Client: The target is an XdhC family protein from an unclassified Streptomyces.

Target sequence: MRELSKTAQRWAAQRRTAEAVLARPVTERGFGPRHPGDAILIDAAGTCHGTLYLGAFDRQLAEEAVSLAPGHTARVCAVAVHDDGVKEAGLTCGGQAEILLQPLPIMLSHEPDVDIPTLHAALTSGIPYVGALGSRRTQERRAAGLVEAGLDEAHLGRIHGPIGLDIGARTPAETAMAICAEVLAALVR

Starting binder: QGFRSPKLRLYVNNFLLILDYAFFELVKYFEEIAEEEGGEEAERIIDFVEEIYEYIDRRFIRYAFQ

Folding the sequences together gives this model.
Amino acid sequence: MRELSKTAQRWAAQRRTAEAVLARPVTERGFGPRHPGDAILIDAAGTCHGTLYLGAFDRQLAEEAVSLAPGHTARVCAVAVHDDGVKEAGLTCGGQAEILLQPLPIMLSHEPDVDIPTLHAALTSGIPYVGALGSRRTQERRAAGLVEAGLDEAHLGRIHGPIGLDIGARTPAETAMAICAEVLAALVR
Amino acid sequence: QGFRSPKLRLYVNNFLLILDYAFFELVKYFEEIAEEEGGEEAERIIDFVEEIYEYIDRRFIRYAFQ
């Protein structure tokens, strides 16, 4: 995860993420619990960044990722290693997983034409937490736009905007702590 | 069938990226402490932060799935 976060941050600074594909396990059996939630970023050239199952499926996942239409279609890819392939894959035991391949049109701007429809969809879903980047001024504009788009005003209170607990955070790490704590509190409720 | 909208997927993808950046900053902070002061405690905190991140990530990834 740390190497993937470093890569994603670097790509955001270089604006390279427009054609990237995020690969994450959705289900798994047999590989062991030490790597649940590992992921890779696959660039437009098919190069994998990060670690997922020690790289055992990188070639397969890159081939699937290159075939995706940019920006629109997620795909679930089944991967497996049987006992007779374990040593070649560099694994200690066989297993199977379903890998979500998600194209990443990374939205680093606060565009109302994108933000309002996406927040409306999140707020009207069963998702347990809805947080939003941006200043308090941006959140006021979003609230007005969501009401104009037909959101029930009772649901506006579900938005955590600006994202993260208001703890007077002054550093990026303190801000990150505030975000993680706010999300965790919503999940244990 | 089709109960998840493309806009919900877009939200979830952006949210998971925000979590990735938050996780990166937390781990970086404790890595710097471990390098300067030496500490099994800082490394243990990093492991805990990673566990919390994986817990949160698993709860949201299904909303990106079609």

Consultant: All structures and outcomes here are predicted by a model, not measured in an experiment.

Client: The first round makes two binder swaps, D20E and L26V. Asp20 forms a salt bridge with target Arg24, and Leu26 rests against target Ala176 and Met177. What happens?

Consultant: Predicted binding is much weaker. Glu20 loses the bridge, while Val26 keeps both neighbours. The longer acid may misplace its charge, and valine may fill the space less well, but either swap could be responsible.

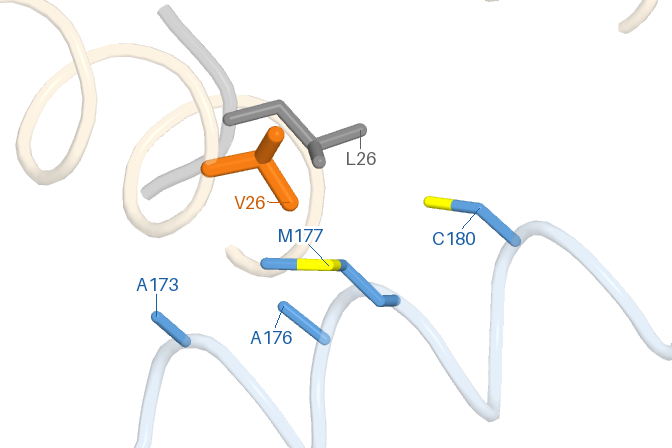
L26V near target Ala176 and Met177, with the old side chain gray, the new one orange and target residues blue. Dashes in these pictures mark polar contacts in a single prediction; the text counts only contacts that most of the models share.

Client: What about F23K, Y29R and R59E? Phe23 has no steady partner, Tyr29 touches target Ala173, and Arg59 touches target Leu187.

Consultant: They are predicted to impair binding. Positions 29 and 59 keep their partners, but the binder shifts and Lys23 only grazes target Gly37. Trading two aromatic rings for charges may unsettle the packing.

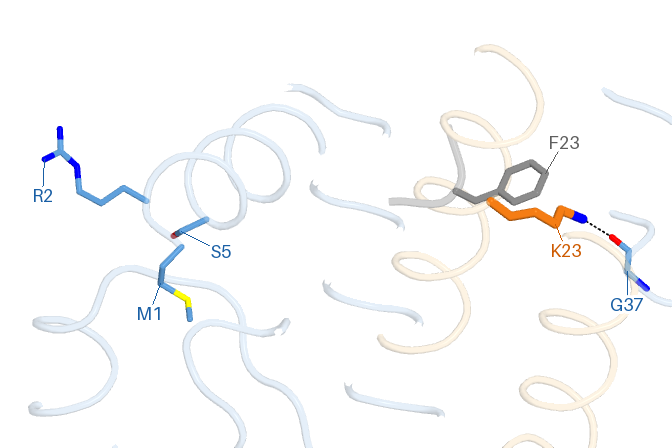
F23K with target Met1, Arg2, Ser5 and Gly37.

Client: And R58K, where the arginine has no lasting target contact?

Consultant: Predicted binding is about the same. Lysine makes no steady contact either and preserves the charge. The starting design remains the parent sequence.

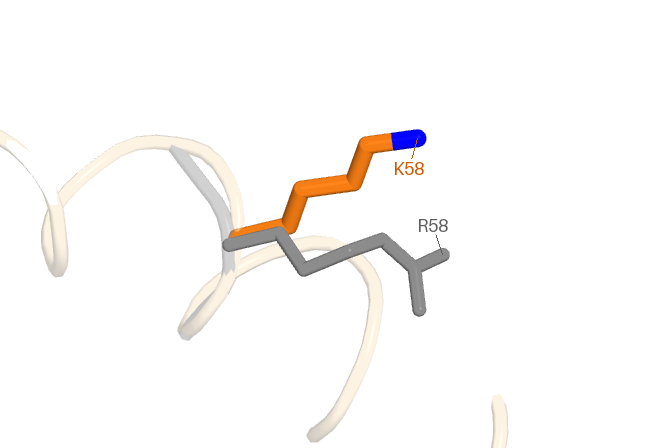
R58K, with the old binder overlaid on the new pose and no target residue close enough to draw.

Client: Glu25, in the binder's first helix, lies against target Pro172. What does E25W do?

Consultant: It leaves predicted binding essentially unchanged. Tryptophan meets the same proline and finds no other partner, so extra bulk seems to offer little here.

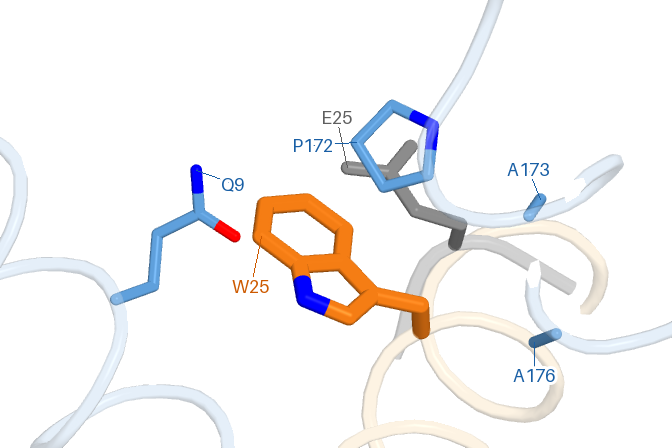
E25W with target Gln9, Pro172, Ala173 and Ala176.

Client: Next come E25K, V27L and E31P. Glu25 touches that proline, Val27 touches target Arg2, and Glu31 forms a salt bridge with Arg2.

Consultant: The result is far weaker predicted binding. Lys25 keeps its contact, but the pose moves, Leu27 turns to target Ser5 and Gln9, and the bridge disappears. Pro31 is a plausible cause, since proline lacks the backbone hydrogen a helix needs.

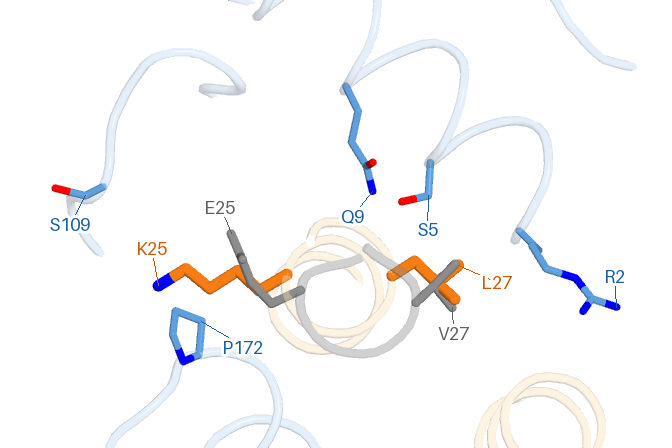
E25K and V27L with target Arg2, Ser5, Gln9 and Pro172, the old binder overlaid on the new pose.

Client: How about Y21F, Y29M and R58T? Tyr21 meets target Ala8, Tyr29 meets target Ala173, and Arg58 has no steady partner.

Consultant: Binding is predicted to be weaker. Phe21 loses steady contact, Met29 keeps Ala173, and Thr58 stays unengaged. Tyr21's hydroxyl may help seat its ring, though this round doesn't isolate it.

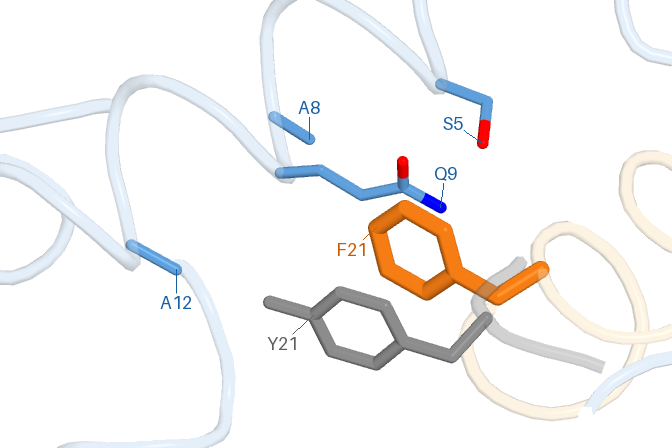
Y21F with target Ser5, Ala8, Gln9 and Ala12.

Client: Suppose L26V comes with I52P. Leu26 sits on target Ala176 and Met177, and Ile52 just brushes target Leu184.

Consultant: That is predicted to impair binding severely, and the binder can't be placed reliably. Proline probably disrupts the second helix. Val26 has now featured in two large setbacks, but never alone.

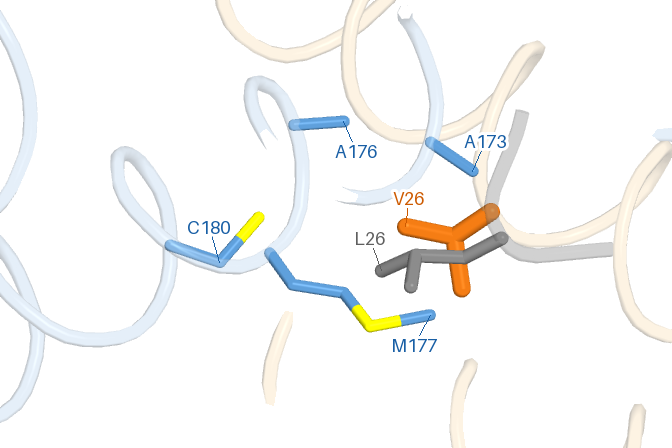
L26V with target Ala173, Ala176, Met177 and Cys180.

Client: What follows from L10K? Leu10 makes only glancing contact with target Val114 and Thr118.

Consultant: Predicted binding is stronger, and this becomes the parent sequence. Lys10 forms a salt bridge with target Asp115 and lies against Thr118. Its long, positively tipped chain apparently reaches a charge that leucine couldn't use.

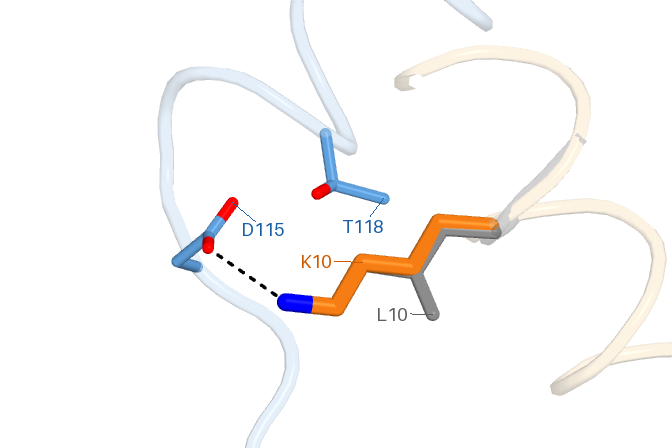
L10K with target Asp115 and Thr118, the old binder overlaid on the new pose.

Client: On that parent, consider F23Y and E31D. Phe23 now touches target Met1, and Glu31 pairs with target Arg2 and Lys6.

Consultant: The pair is predicted to improve binding, so both swaps carry forward. Tyr23 keeps Met1, Asp31 bridges only to Lys6, and the second helix gains contacts with target Pro36 and Gly37. A better overall fit is possible, but neither swap can take the credit alone.

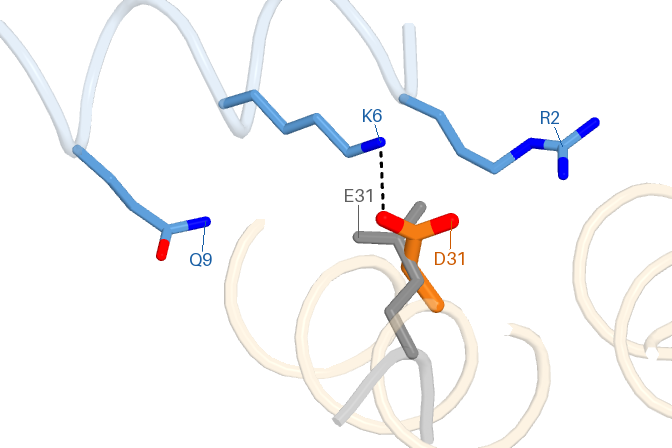
E31D with target Arg2, Lys6 and Gln9.

Client: What of E54M? Glu54 has a salt bridge to target Arg34, touches Pro36 and hydrogen-bonds to the backbone of Gly37.

Consultant: There is no appreciable change in predicted binding, and the parent sequence stays. Met54 lies against Pro36 and Gly37 without either polar bond. Those bonds may be worth little, or nonpolar contact may compensate.

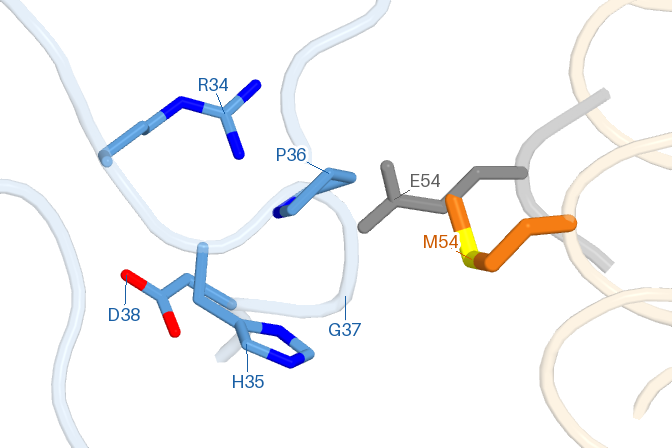
E54M with target Arg34, Pro36 and Gly37.

Client: Take E35L, I46L and F65Y. On the target, Glu35 pairs with Lys6, Ile46 touches Arg2, and Phe65 covers Ala74, Val76 and Leu100.

Consultant: Predicted binding holds level. Leu35 loses the bridge, Leu46 makes a backbone hydrogen bond to Arg2, and Tyr65 moves to target Val26. Gains and losses may cancel.

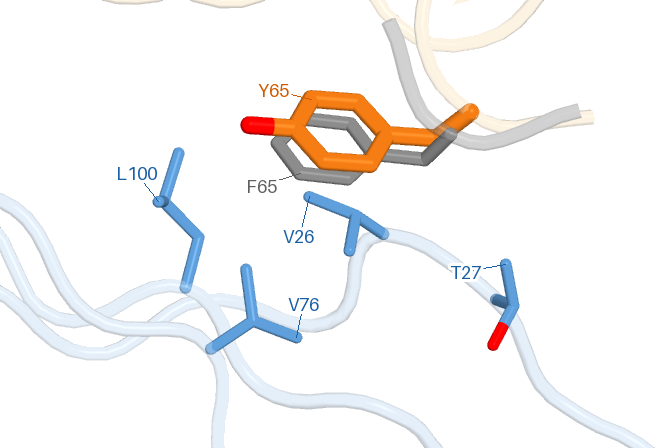
F65Y with target Val26, Thr27, Val76 and Leu100, the old binder overlaid on the new pose.

Client: And F24Y, R59S and F65L? Phe24 nestles among target Met1, Leu4, Ser5 and Leu104. Arg59 touches target Leu187, and Phe65 covers target Ala74, Val76 and Leu100.

Consultant: Together they give weaker predicted binding. Tyr24 trades the methionine and both leucines for target Ala8 and Gln9, Ser59 keeps Leu187, and Leu65 moves to target Val26 and Thr27. The added hydroxyl at 24 may suit that greasy pocket poorly.

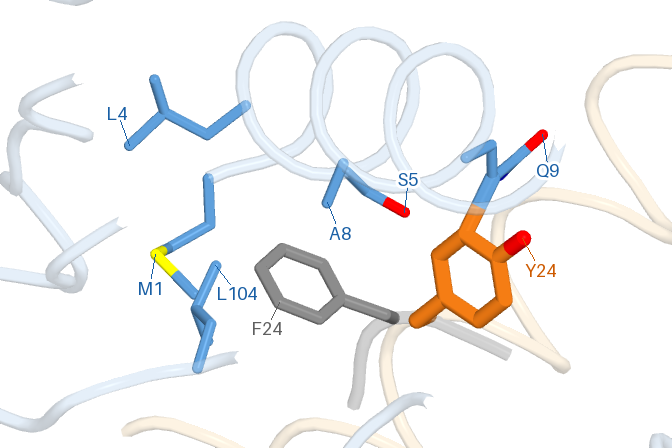
F24Y with target Met1, Leu4, Ser5, Ala8, Gln9 and Leu104.

Client: Phe60, in the second helix, spans target Ile127, Pro128, Tyr129, Val183 and Leu187. How does F60L fare?

Consultant: This single swap is predicted to impair binding. Leu60 retains only Ile127. Being nonpolar is apparently not enough, and it seems to take a broad ring to reach both the target's loop and its helix.

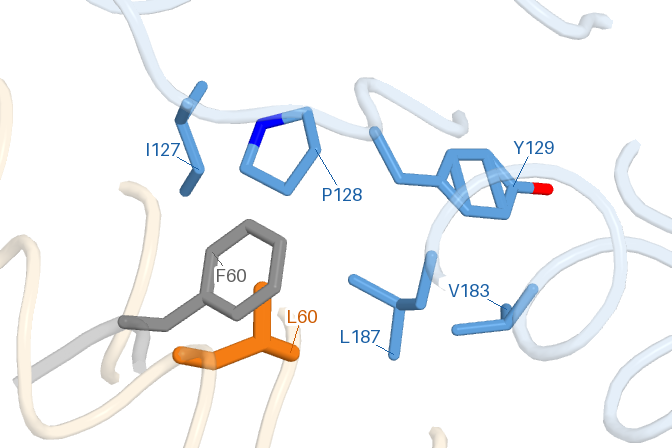
F60L with target Ile127, Pro128, Tyr129, Val183 and Leu187.

Client: What about E54L, replacing the glutamate that engages target Arg34, Pro36 and Gly37?

Consultant: Predicted binding stays much as it was. Like methionine, leucine rests on Pro36 and Gly37, which again suggests the salt bridge is dispensable.

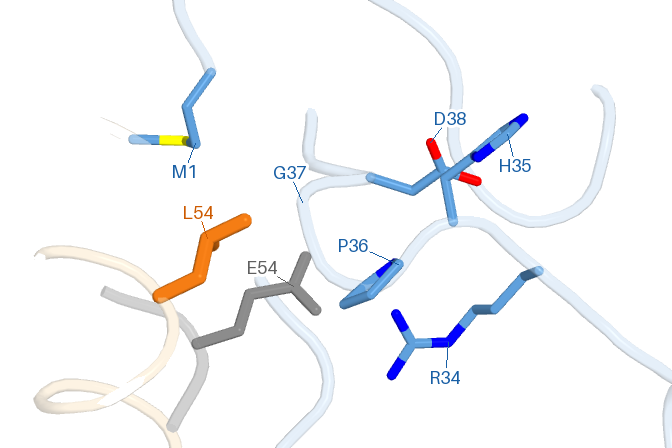
E54L with target Arg34, Pro36 and Gly37.

Client: Now D31I, E54F and F60R. Asp31 pairs with target Lys6, Glu54 with target Arg34, and Phe60 fills the patch between target Ile127 and Leu187.

Consultant: Predicted binding weakens. The binder shifts, Ile31 meets target Gln9 and Ala12, and neither Phe54 nor Arg60 holds a steady contact. Given the F60L result, losing that ring probably contributes, and a charge is ill suited to its nonpolar patch.

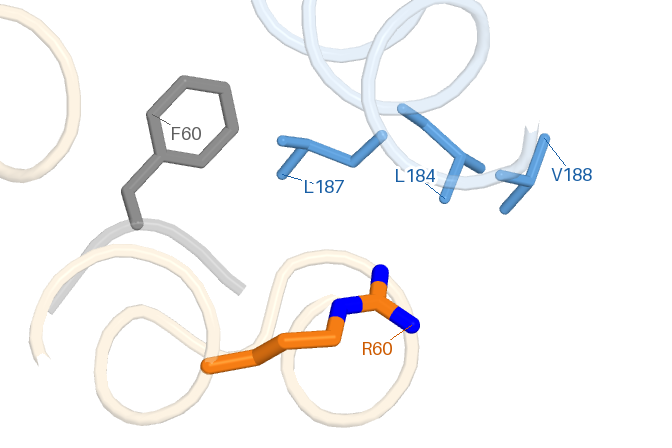
F60R with target Leu184, Leu187 and Val188, the old binder overlaid on the new pose.

Client: How do N13I, L17S and E25Q do? On the target, Asn13 skims Thr73, Ala74 and Gln102, Leu17 touches Pro105 and Pro112, and Glu25 touches Pro172.

Consultant: They bring stronger predicted binding, and all three enter the parent sequence. Ile13 settles against target Leu100, Ser17 only grazes Gln102 and Pro105, and Gln25 keeps Pro172. Binder Ile18 also gains target Ile179. The new nonpolar contacts may explain the gain, though no swap is isolated.

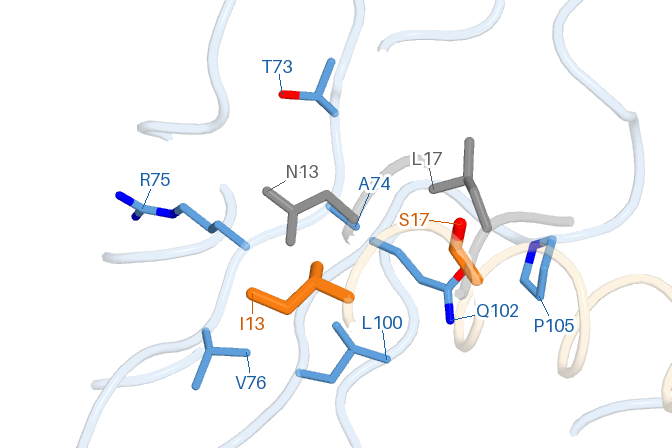
L17S and N13I with target Ala74, Leu100, Gln102 and Pro105.

Client: From there, what about L8F, L26F and D31E? Leu8 touches target Ala122 and Ser125, Leu26 touches target Ala176 and Met177, and Asp31 now only brushes target Arg2 and Gln9.

Consultant: Predicted binding is far weaker. Phe8 adds target Ala121 and Ile127, Phe26 adds target Cys180, and Glu31 bridges to Arg2. However, binder Phe60 loses target Tyr129 and Val183. The larger rings may wedge the binder out of its best fit despite their extra contacts.

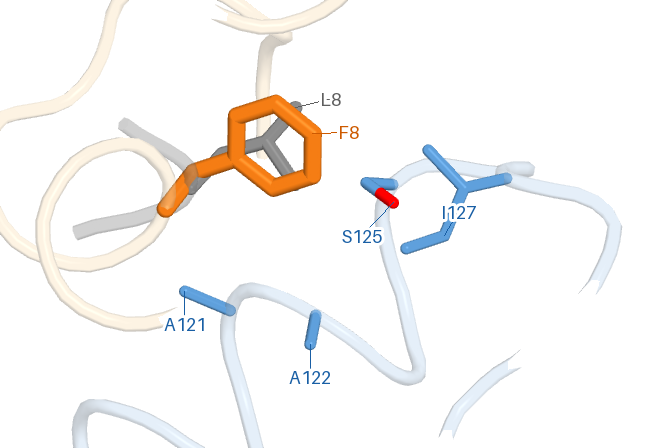
L8F with target Ala121, Ala122, Ser125 and Ile127.

Client: And F15R with F60L? Both phenylalanines contact target Tyr129 and Val183, and Phe60 also reaches Ile127 and Leu187.

Consultant: These are predicted to impair binding greatly. Arg15 turns to target Leu187 and hydrogen-bonds to the backbone of Ala186, while Leu60 keeps only Leu187. F60L alone cost less on an earlier parent, so replacing Phe15 with a charge probably deepens the loss.

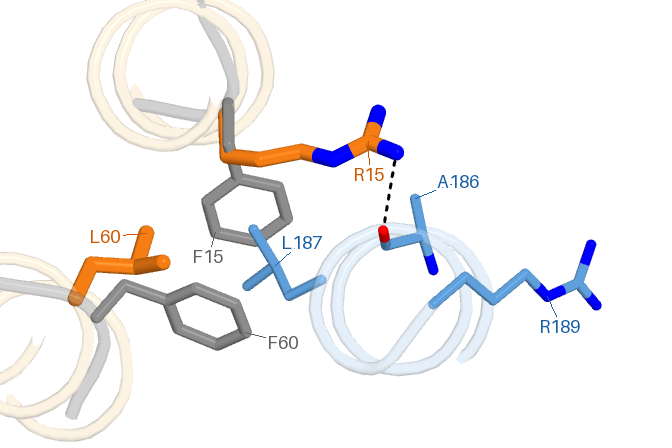
F15R and F60L with target Ala186, Leu187 and Arg189, the old binder overlaid on the new pose.

Client: Which design comes out best, and what does this target want?

Consultant: The best carries L10K, N13I, L17S, F23Y, E25Q and E31D. Its predicted binding is much stronger than the start's, and its interface is modelled with confidence.

Final binder: QGFRSPKLRKYVINFLSILDYAYFQLVKYFDEIAEEEGGEEAERIIDFVEEIYEYIDRRFIRYAFQ

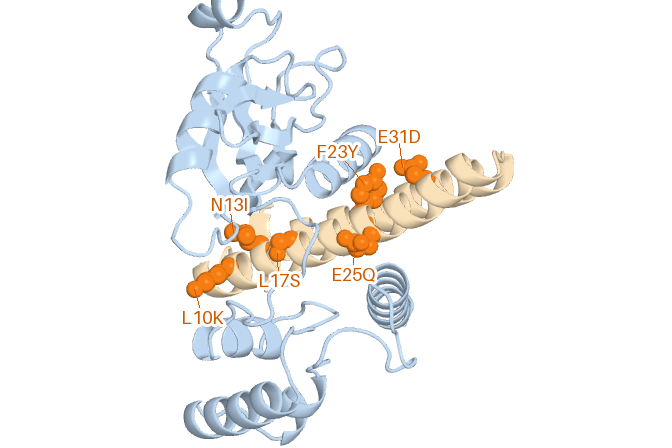
The final complex, with the target pale blue, the binder pale orange and side chains that differ from the start as orange spheres.

Consultant: The predictions favor a nonpolar core with aromatic rings at binder positions 60 and, less certainly, 15, over target Tyr129 and Val183. Binder Tyr11 and Ile18, never varied, extend it to target Val130, Leu133 and Ile179. Grouped swaps suggest keeping binder Phe24 by target Leu4 and Leu104, Tyr21 by target residues 105 to 108, and medium-sized leucines at 8 and 26.

Among charges, they favor binder Lys10 facing target Asp115 and, tentatively, Asp20 facing target Arg24. Binder Ile13 and Tyr23 belong to predicted gains shared with other swaps, while positions 25, 54 and 58 tolerate some change. The predictions argue against prolines within the helices, charges in the aromatic core, a smaller side chain at 60, and bulk that adds local contacts at the core's expense.